The binder covers a mixed surface on its target, a bacterial Pleckstrin homology domain-containing protein: several loops, flanked by parts of strands and a helix, with oily side chains lying among charged ones. The binder itself is a 65-residue minibinder with two helices.

Target sequence: MALFGNAHTVDPASAQQEYARLLGPGERVHAAFLLIRDTILFTDRRLILVDKQGITGKKVEYHSIPYRSITHFAVETAGTFDLDAELKIWISGSPTPVQKTFTKGVDIYEVQAILTQFVAR

Starting binder: SKEEEEKQKEEYKKIAKELEKDIKELEKENKKKGNDKIISLQIMRTKQHLYNIKILQLENKKREQ

This is the structural model for those sequences.
């Protein structure tokens, strides 16, 4: 069994292979993070939220959010549950944010920095 | 609060059981398809999720001491 120090991040090359059928021509995975049940992929074009619902990918949602459609985003740290952070992303034309909860092993500030890199240009 | 901590423990138990079931189903499917590369990556990824949940459960037990 491999070392678990970085179990919350996914090697971009392995994510590139795993999700190859989702990716467009020339699209590259820049970073990927494991949440409790979900995976977040940052590509050079968009954010992809992989939400596996139920058994073995029989029902999987791939929610693609082009960086240009993100109007603003927020990081909220929860104080008490060891679910230490929540990411909120607002999409143009939608008043309700997309919300994703990160376990304390994910560096939410790294996630925010990546969003800043692609969204705040 | 203690109520929020107990809810989290139950949620982690539920998620861990679901992930274990997912791994078994993926392994069964992988045998049917003769060790498909993508399914193998999915199994590895699901095991990573399960490992992370197990670590969170251990951290909770340490805090209760």
């Amino acid at each position: 069994m491999a070392l678990f120090g970085n179990a919350h991040t996914v090697d971009p090359a392995s994510a590139q292979q795993e999700y190859a059928r989702l990716l467009g021509p020339g699209e590259r995975v820049h970073a990927a993070f494991l949440l409790i049940r979900d995976t977040i992929l940052f590509t050079d074009r968009r954010l992809i939220l992989v939400d596996k619902q139920g058994i073995t990918g029989k029902k999987v949602e791939y929610h693609s959010i082009p960086y240009r459609s993100i109007t603003h985003f927020a990081v909220e740290t929860a104080g008490t549950f060891d679910l230490d952070a929540e990411l909120k992303i607002w999409i143009s034309g939608s008043p309700t944010p997309v919300q994703k909860t990160f376990t304390k092993g994910v560096d939410i500030y790294e996630v925010q920095a990546i969003l800043t890199q692609f969204v705040a240009r | 609060s203690k109520e929020e901590e107990e809810k989290q423990k139950e949620e982690y138990k539920k998620i861990a059981k679901e992930l274990e079931k997912d791994i078994k189903e993926l392994e069964k499917e992988n045998k049917k398809k003769g060790n498909d590369k993508i399914i193998s990556l999915q199994i590895m990824r699901t095991k990573q999720h399960l490992y992370n949940i197990k670590i969170l459960q251990l951290e909770n037990k340490k805090r209760e001491q």

All structures and changes in binding described here are computed, and none is measured. Each step mutates the template, meaning the best design so far, and is judged against it.

## Step 1: E4K and L19I

Neither E4 nor L19, in the binder's first helix, keeps steady contact with the target. Is the E4K/L19I variant predicted to bind more or less avidly than the template?

About equally, so the template stays. I19 reaches target R37, which also forms a salt bridge with binder D22, while K4 makes no lasting contact. The additions seem to count for little.

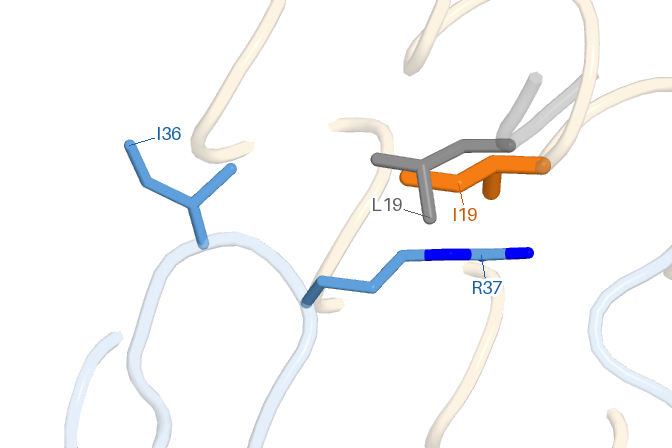
L19I near target I36 and R37, with the old side chain gray, the new one orange and target residues blue. Here and below, any dashes link polar atoms that lie close in one sampled model; a bond that most other predictions lack is treated as absent in the text.

## Step 2: H49I and E59N

In the second helix, H49 lies against target L34, R37 and D38 and hydrogen-bonds to the backbone of L35 and I36. E59 grazes target K104. Are H49I and E59N likely to make the binder stickier?

No, binding is likely about unchanged, and neither is kept. I49 retains only target L34 and R37, and N59 brushes target D82. The histidine's hydrogen bonds appear dispensable, perhaps offset by small gains elsewhere.

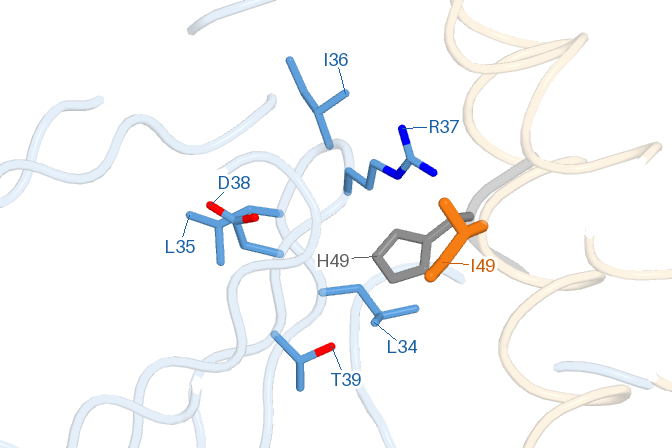
H49I beside target residues L34 through T39.

## Step 3: N52S and N60M

Binder N52 touches target A7 and hydrogen-bonds to its backbone, while N60 has no regular partner. Do N52S and N60M leave predicted binding increased, decreased or unchanged?

Essentially unchanged, so the template stands. S52 touches target A7 and H8 without the hydrogen bond, and M60 finds no partner. Binder Q48 gains backbone bonds to target A7 and T9, which may compensate.

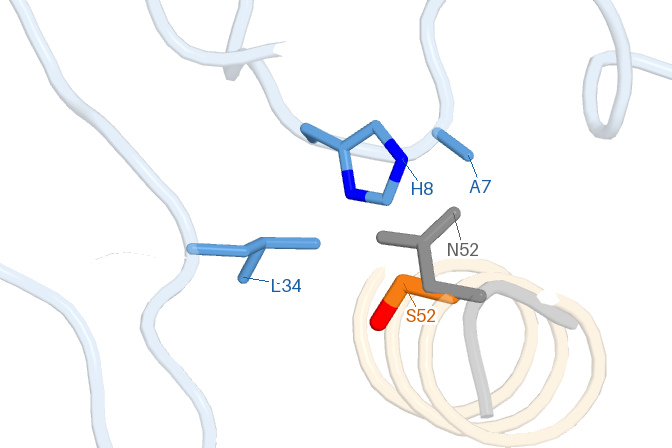
N52S with target A7, H8 and L34.

## Step 4: H49F

Binder H49 sits along the target's L34 to D38 stretch, making two kinds of contact: side-chain packing and backbone hydrogen bonds. Should H49F alone bind more or less avidly?

More avidly, by prediction, and it becomes the template. F49 rests against target L34, I36, R37 and D38, and binder Q48 bonds to the backbone of target A7 and T9. A broad nonpolar ring probably covers this partly oily patch well enough to outweigh the histidine's lost bonds.

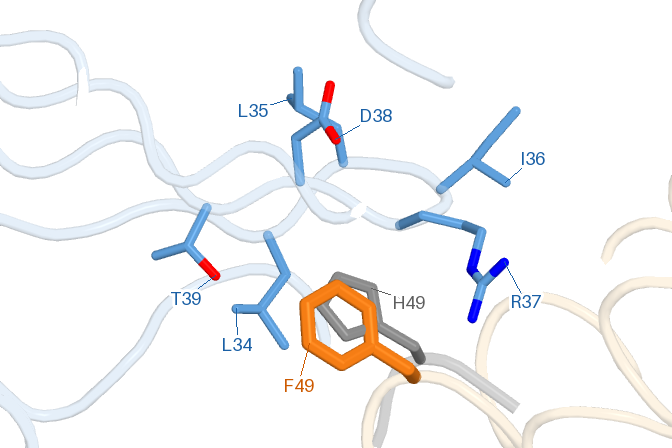
H49F alongside target residues L34 through T39.

## Step 5: I15V

In this template, I15 of the first helix leans on target R37. Is I15V likely to add stickiness?

No, the modelled binding is much the same, and I15 stays. Valine touches both I36 and R37 on the target, so the smaller branched side chain apparently does the same job.

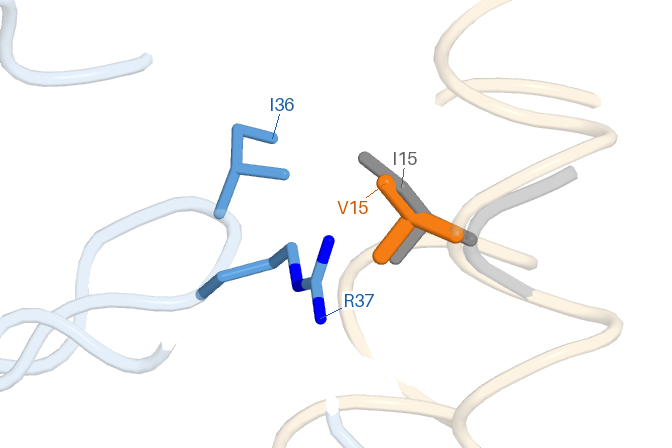
I15V next to target I36 and R37.

## Step 6: E18Q and L19F

Binder E18 forms a salt bridge with target R37, and neighboring L19 has no stable contact. How do E18Q and L19F affect predicted binding?

It increases, and both enter the template. Q18 now meets target T56, while F19 lies against R37. An aromatic ring can pair well with arginine's flat, charged end, which may more than replace the salt bridge, but the two mutations share the credit.

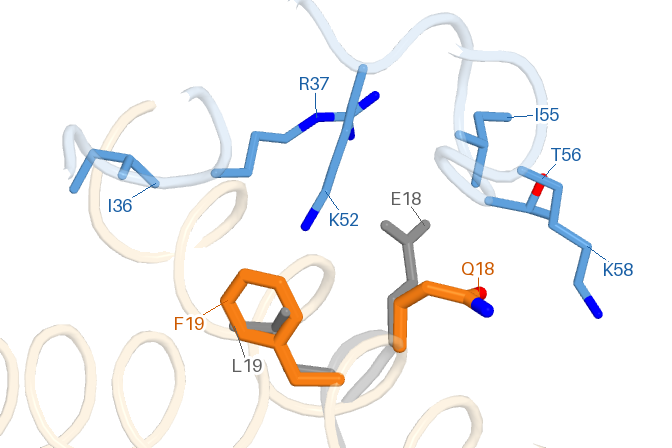
E18Q and L19F among target I36, R37, K52, I55, T56 and K58.

## Step 7: F19A and L41Q

Binder F19 covers target R37, and L41, in the second helix, rests on target Q17 and E18. Is the F19A/L41Q variant expected to bind more or less avidly?

Much less avidly, and it is dropped. It has no reliable modelled position on the target, so its contacts are unknown. Removing nonpolar surface from both helices is a plausible cause, though either mutation could dominate.

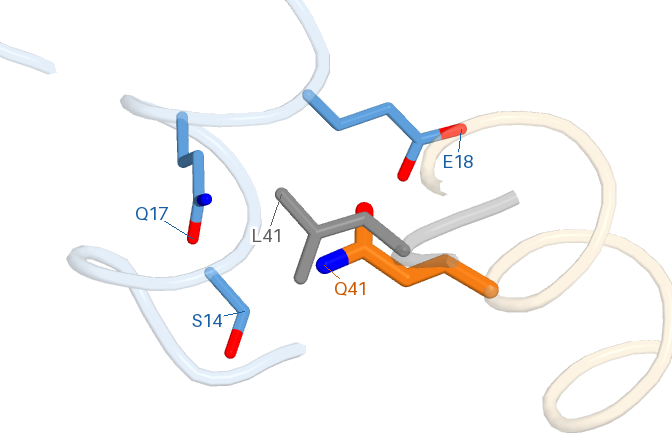
L41Q near target S14, Q17 and E18.

## Step 8: Q18F and F49W

Binder Q18 touches target T56, while F49 spans target L34, I36, R37 and D38. Are Q18F and F49W likely to give a stickier binder?

No, likely a far less sticky one, so the template holds. F18 meets target K52 and I55. W49 trades target I36 for K52 and hydrogen-bonds to the backbone of L35 and D38, while binder I15 loses target R37. The two larger rings may disturb the fit despite the new bonds.

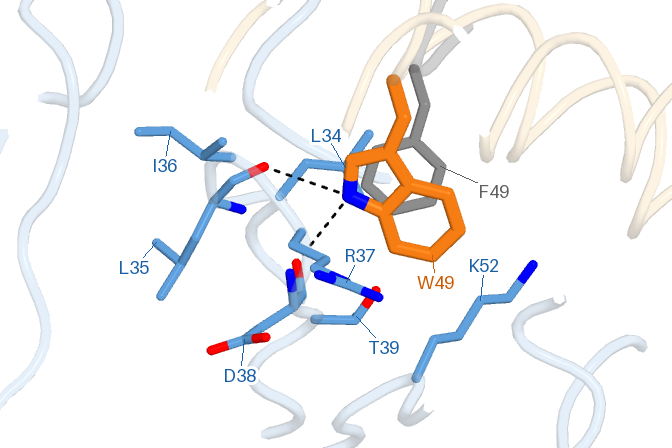
F49W with target L34 through T39 and K52.

## Step 9: Q48H

Q48, in the second helix, touches target F4 and L34 and hydrogen-bonds to the backbone of A7 and T9. Does Q48H raise predicted binding, lower it or leave it alone?

It lowers it sharply, and Q48 remains. H48 touches target H8 and L34 but makes neither bond. The binder shifts, losing contacts with target I36 and K58 and gaining others with I55 and Q17. Glutamine's flexible amide probably holds the binder in register in a way the ring cannot.

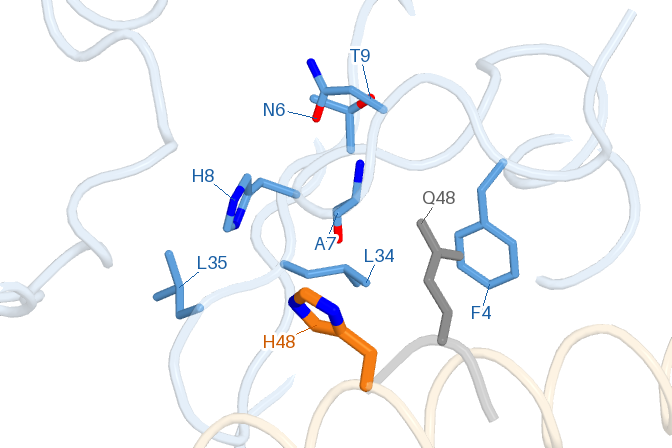
Q48H among target F4, N6 through T9, L34 and L35.

## Step 10: N52I and I55T

Binder N52 contacts target A7 and H8, with a hydrogen bond to the A7 backbone. Binder I55 has no consistent contact. Should N52I with I55T bind more or less avidly?

The prediction is more avidly, and both are carried forward. I52 gives up the bond but reaches target L34 as well as A7 and H8, while T55 stays clear of the target. Added hydrophobic contact at 52 is the likelier explanation, although no variant separates the two.

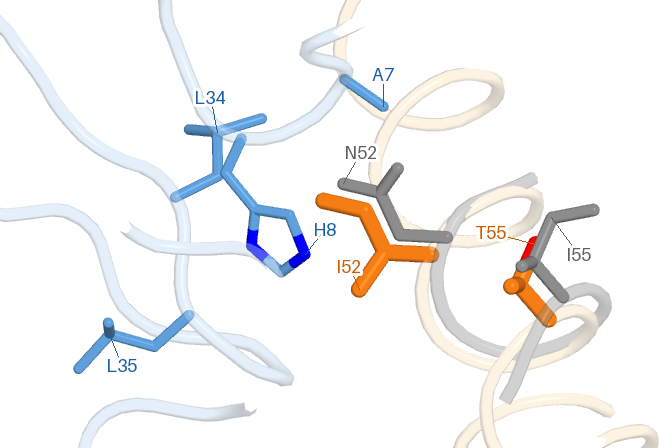
N52I and I55T, shown with target A7, H8, L34 and L35.

## Step 11: R45K

R45, in the second helix, touches target V10 and L34, hydrogen-bonds to S14 and forms a salt bridge with target E18. Is R45K likely to be stickier?

No, it is likely about as sticky, and R45 stays. Lysine keeps the salt bridge and the L34 contact, loses V10 and bonds to target Y19 instead of S14. A long, positive side chain seems to be enough.

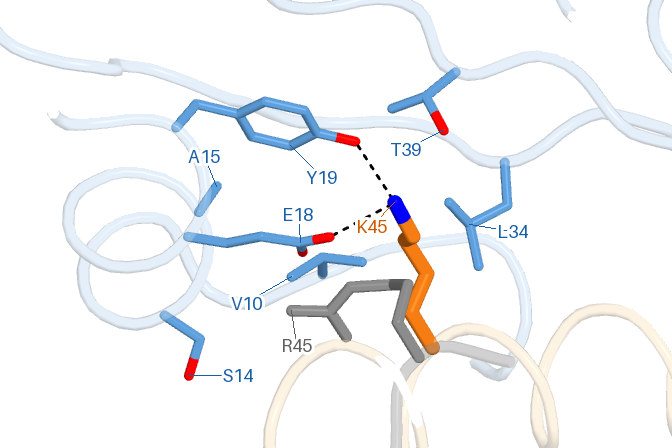
R45K amid target V10, S14, E18, Y19 and L34.

## Step 12: Q18Y and F49N

Binder Q18 lies by target T56, and F49 covers target L34 and I36 through D38. What do Q18Y and F49N do to computed binding?

They decrease it greatly and are discarded. Y18 touches target I55 and T56, while N49 retains only L34. Lost coverage at 49 is a likely cause, but this is also another setback involving an aromatic residue at 18, so the blame is uncertain.

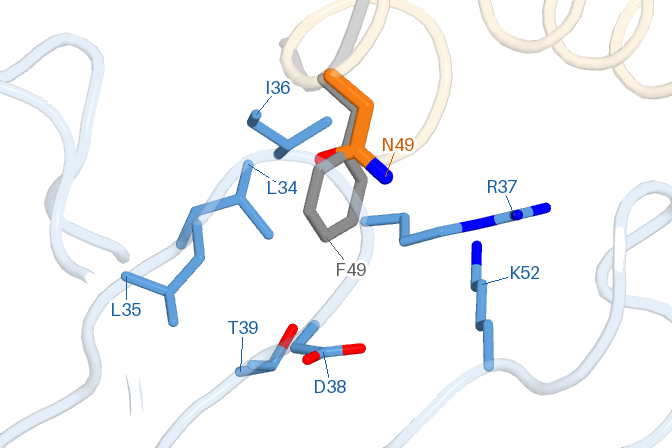
F49N facing target L34 through T39 and K52.

## Step 13: D22I

D22, in the first helix, now forms a salt bridge with target K58. Is D22I predicted to bind more or less avidly?

Far less avidly, so D22 stays. The variant cannot be placed on the target with confidence. Isoleucine offers the lysine no opposite charge, which suggests that this pairing helps secure the first helix.

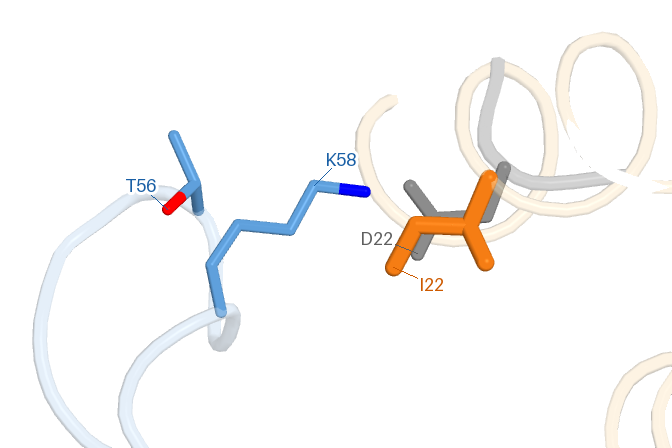
D22I overlaid on the earlier design's pose, near target T56 and K58.

## Step 14: F19W and E25Y

Binder F19 sits against target R37, and E25 makes another salt bridge with target K58. Are F19W and E25Y likely to improve stickiness?

No, they likely reduce it, and neither is adopted. W19 keeps target R37 and adds K52 and Q53, while Y25 touches target I55 and T56 in place of the bridge. The wider contact may not repay the lost charge pair, or tryptophan may simply fit less well.

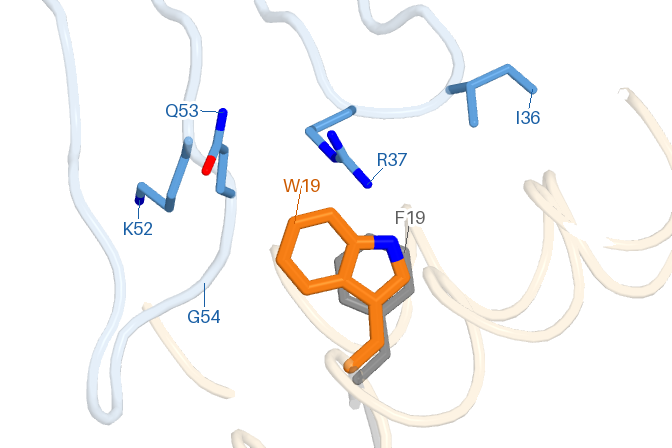
F19W near target I36, R37, K52, Q53 and G54.

## Step 15: D22V and E59N

Binder D22 pairs with target K58, whereas E59 only skims target K104. With D22V and E59N, does predicted binding rise, fall or hold?

It falls steeply, leaving no trustworthy model of the complex, and the template is retained. E59N was part of a neutral pair in step 2, and D22I alone was very costly, so losing the aspartate is the probable cause.

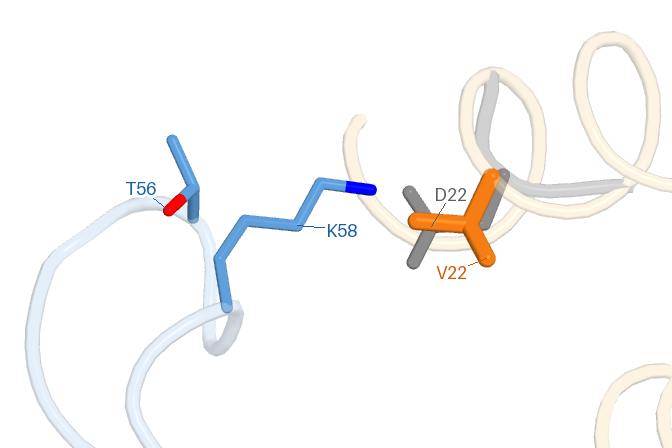
D22V superimposed on the earlier design's pose, beside target T56 and K58.

## Step 16: L41N and F49Y

Binder L41 contacts target Q17 and E18, and F49 lies over target L34, I36, R37 and D38. Is the L41N/F49Y variant expected to bind more or less avidly?

Less avidly, so it is set aside. N41 hydrogen-bonds to target E18 but leaves Q17. Y49 keeps the ring's contacts, adds target L35, and bonds to T39 and the D38 backbone. Meanwhile, binder E25 loses its salt bridge and R45 its bond to target S14. The new polar contacts may come at the expense of established ones.

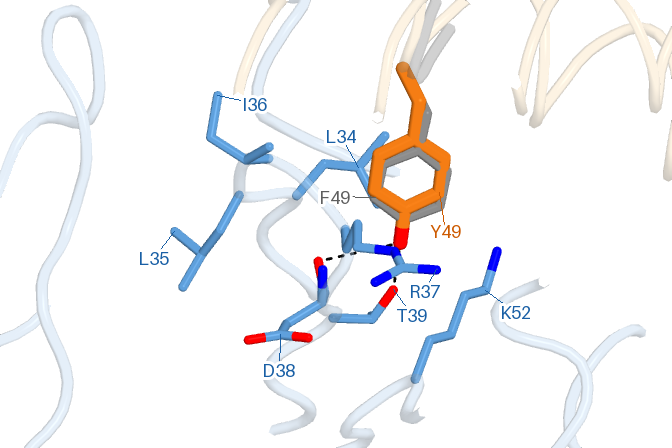
F49Y against target L34 through T39 and K52.

## Step 17: I52Y and R63K

Binder I52 nestles against target A7, H8 and L34, while R63 sits near the likewise positive target K104. Are I52Y and R63K likely to make the binder stickier?

No, likely much less sticky, and the template is unchanged. No dependable placement emerges. R63K preserves the charge, so suspicion falls on tyrosine, which may be too bulky for a site that accepts asparagine, serine and isoleucine.

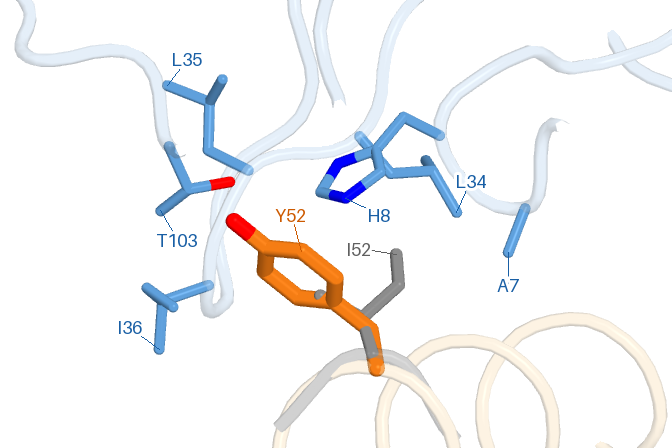
I52Y laid over the earlier design's pose, with target A7, H8, L34, L35, I36 and T103.

## Step 18: Q18E and Q48E

Binder Q18 touches target T56. Q48 contacts target A7 and L34 and hydrogen-bonds to the A7 and T9 backbone. Do Q18E and Q48E increase predicted binding, decrease it or leave it unchanged?

They decrease it severely and are rejected, with the binder's position left uncertain. Earlier templates tolerated glutamate at 18, making Q48E the stronger suspect: unlike glutamine, charged glutamate cannot donate hydrogen bonds to backbone carbonyls.

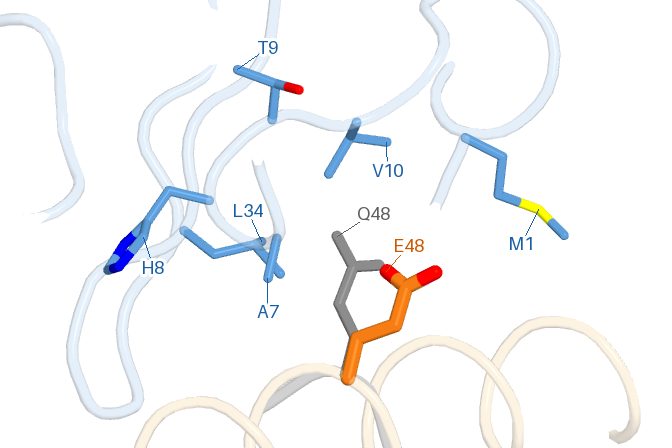
Q48E set onto the earlier design's pose, near target M1, A7 through V10 and L34.

## The resulting design

The best design is the template from step 10, carrying E18Q, L19F, H49F, N52I and I55T. Its interface is modelled with confidence, and it is predicted to bind far better than the starting binder.

Final binder: SKEEEEKQKEEYKKIAKQFEKDIKELEKENKKKGNDKIISLQIMRTKQFLYIIKTLQLENKKREQ

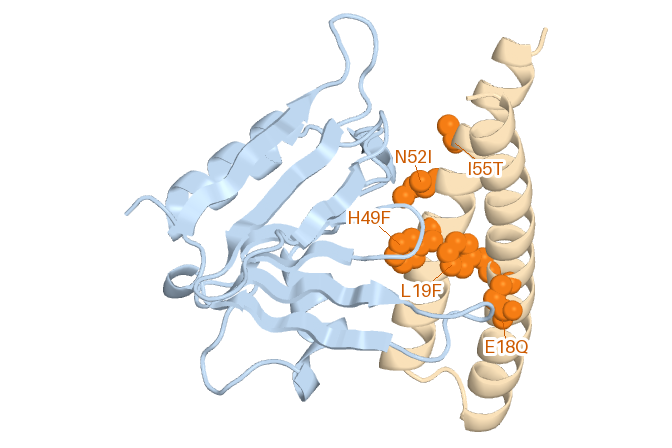
The whole final complex, with the target pale blue, the binder pale orange and side chains that differ from the start as orange spheres.

## What does this target want from a binder?

The predictions favor well-sized nonpolar side chains around the target's L34 to D38 stretch. Phenylalanine at binder position 49 has the clearest support. Isoleucine at 52, against target A7, H8 and L34, and phenylalanine at 19, against target R37, each belong to a favorable pair of mutations, the latter with glutamine at 18. Position 15 accepts isoleucine or valine.

They also favor specific polar anchors: glutamine at 48 for the target's A7 and T9 backbone, aspartate at 22 for target K58, and arginine or lysine at 45 for target E18. Glutamate at 25 and leucine at 41 look worth keeping, though neither is tested alone.

The clearest things to avoid are histidine at 48 and a branched hydrophobic residue at 22. On evidence from paired mutations only, the predictions also disfavor aromatics at 18, alanine or tryptophan at 19, amides at 41, glutamate at 48, tryptophan, tyrosine or asparagine at 49, and tyrosine at 52. Extra contacts alone do not ensure better predicted binding, especially when they displace the anchors.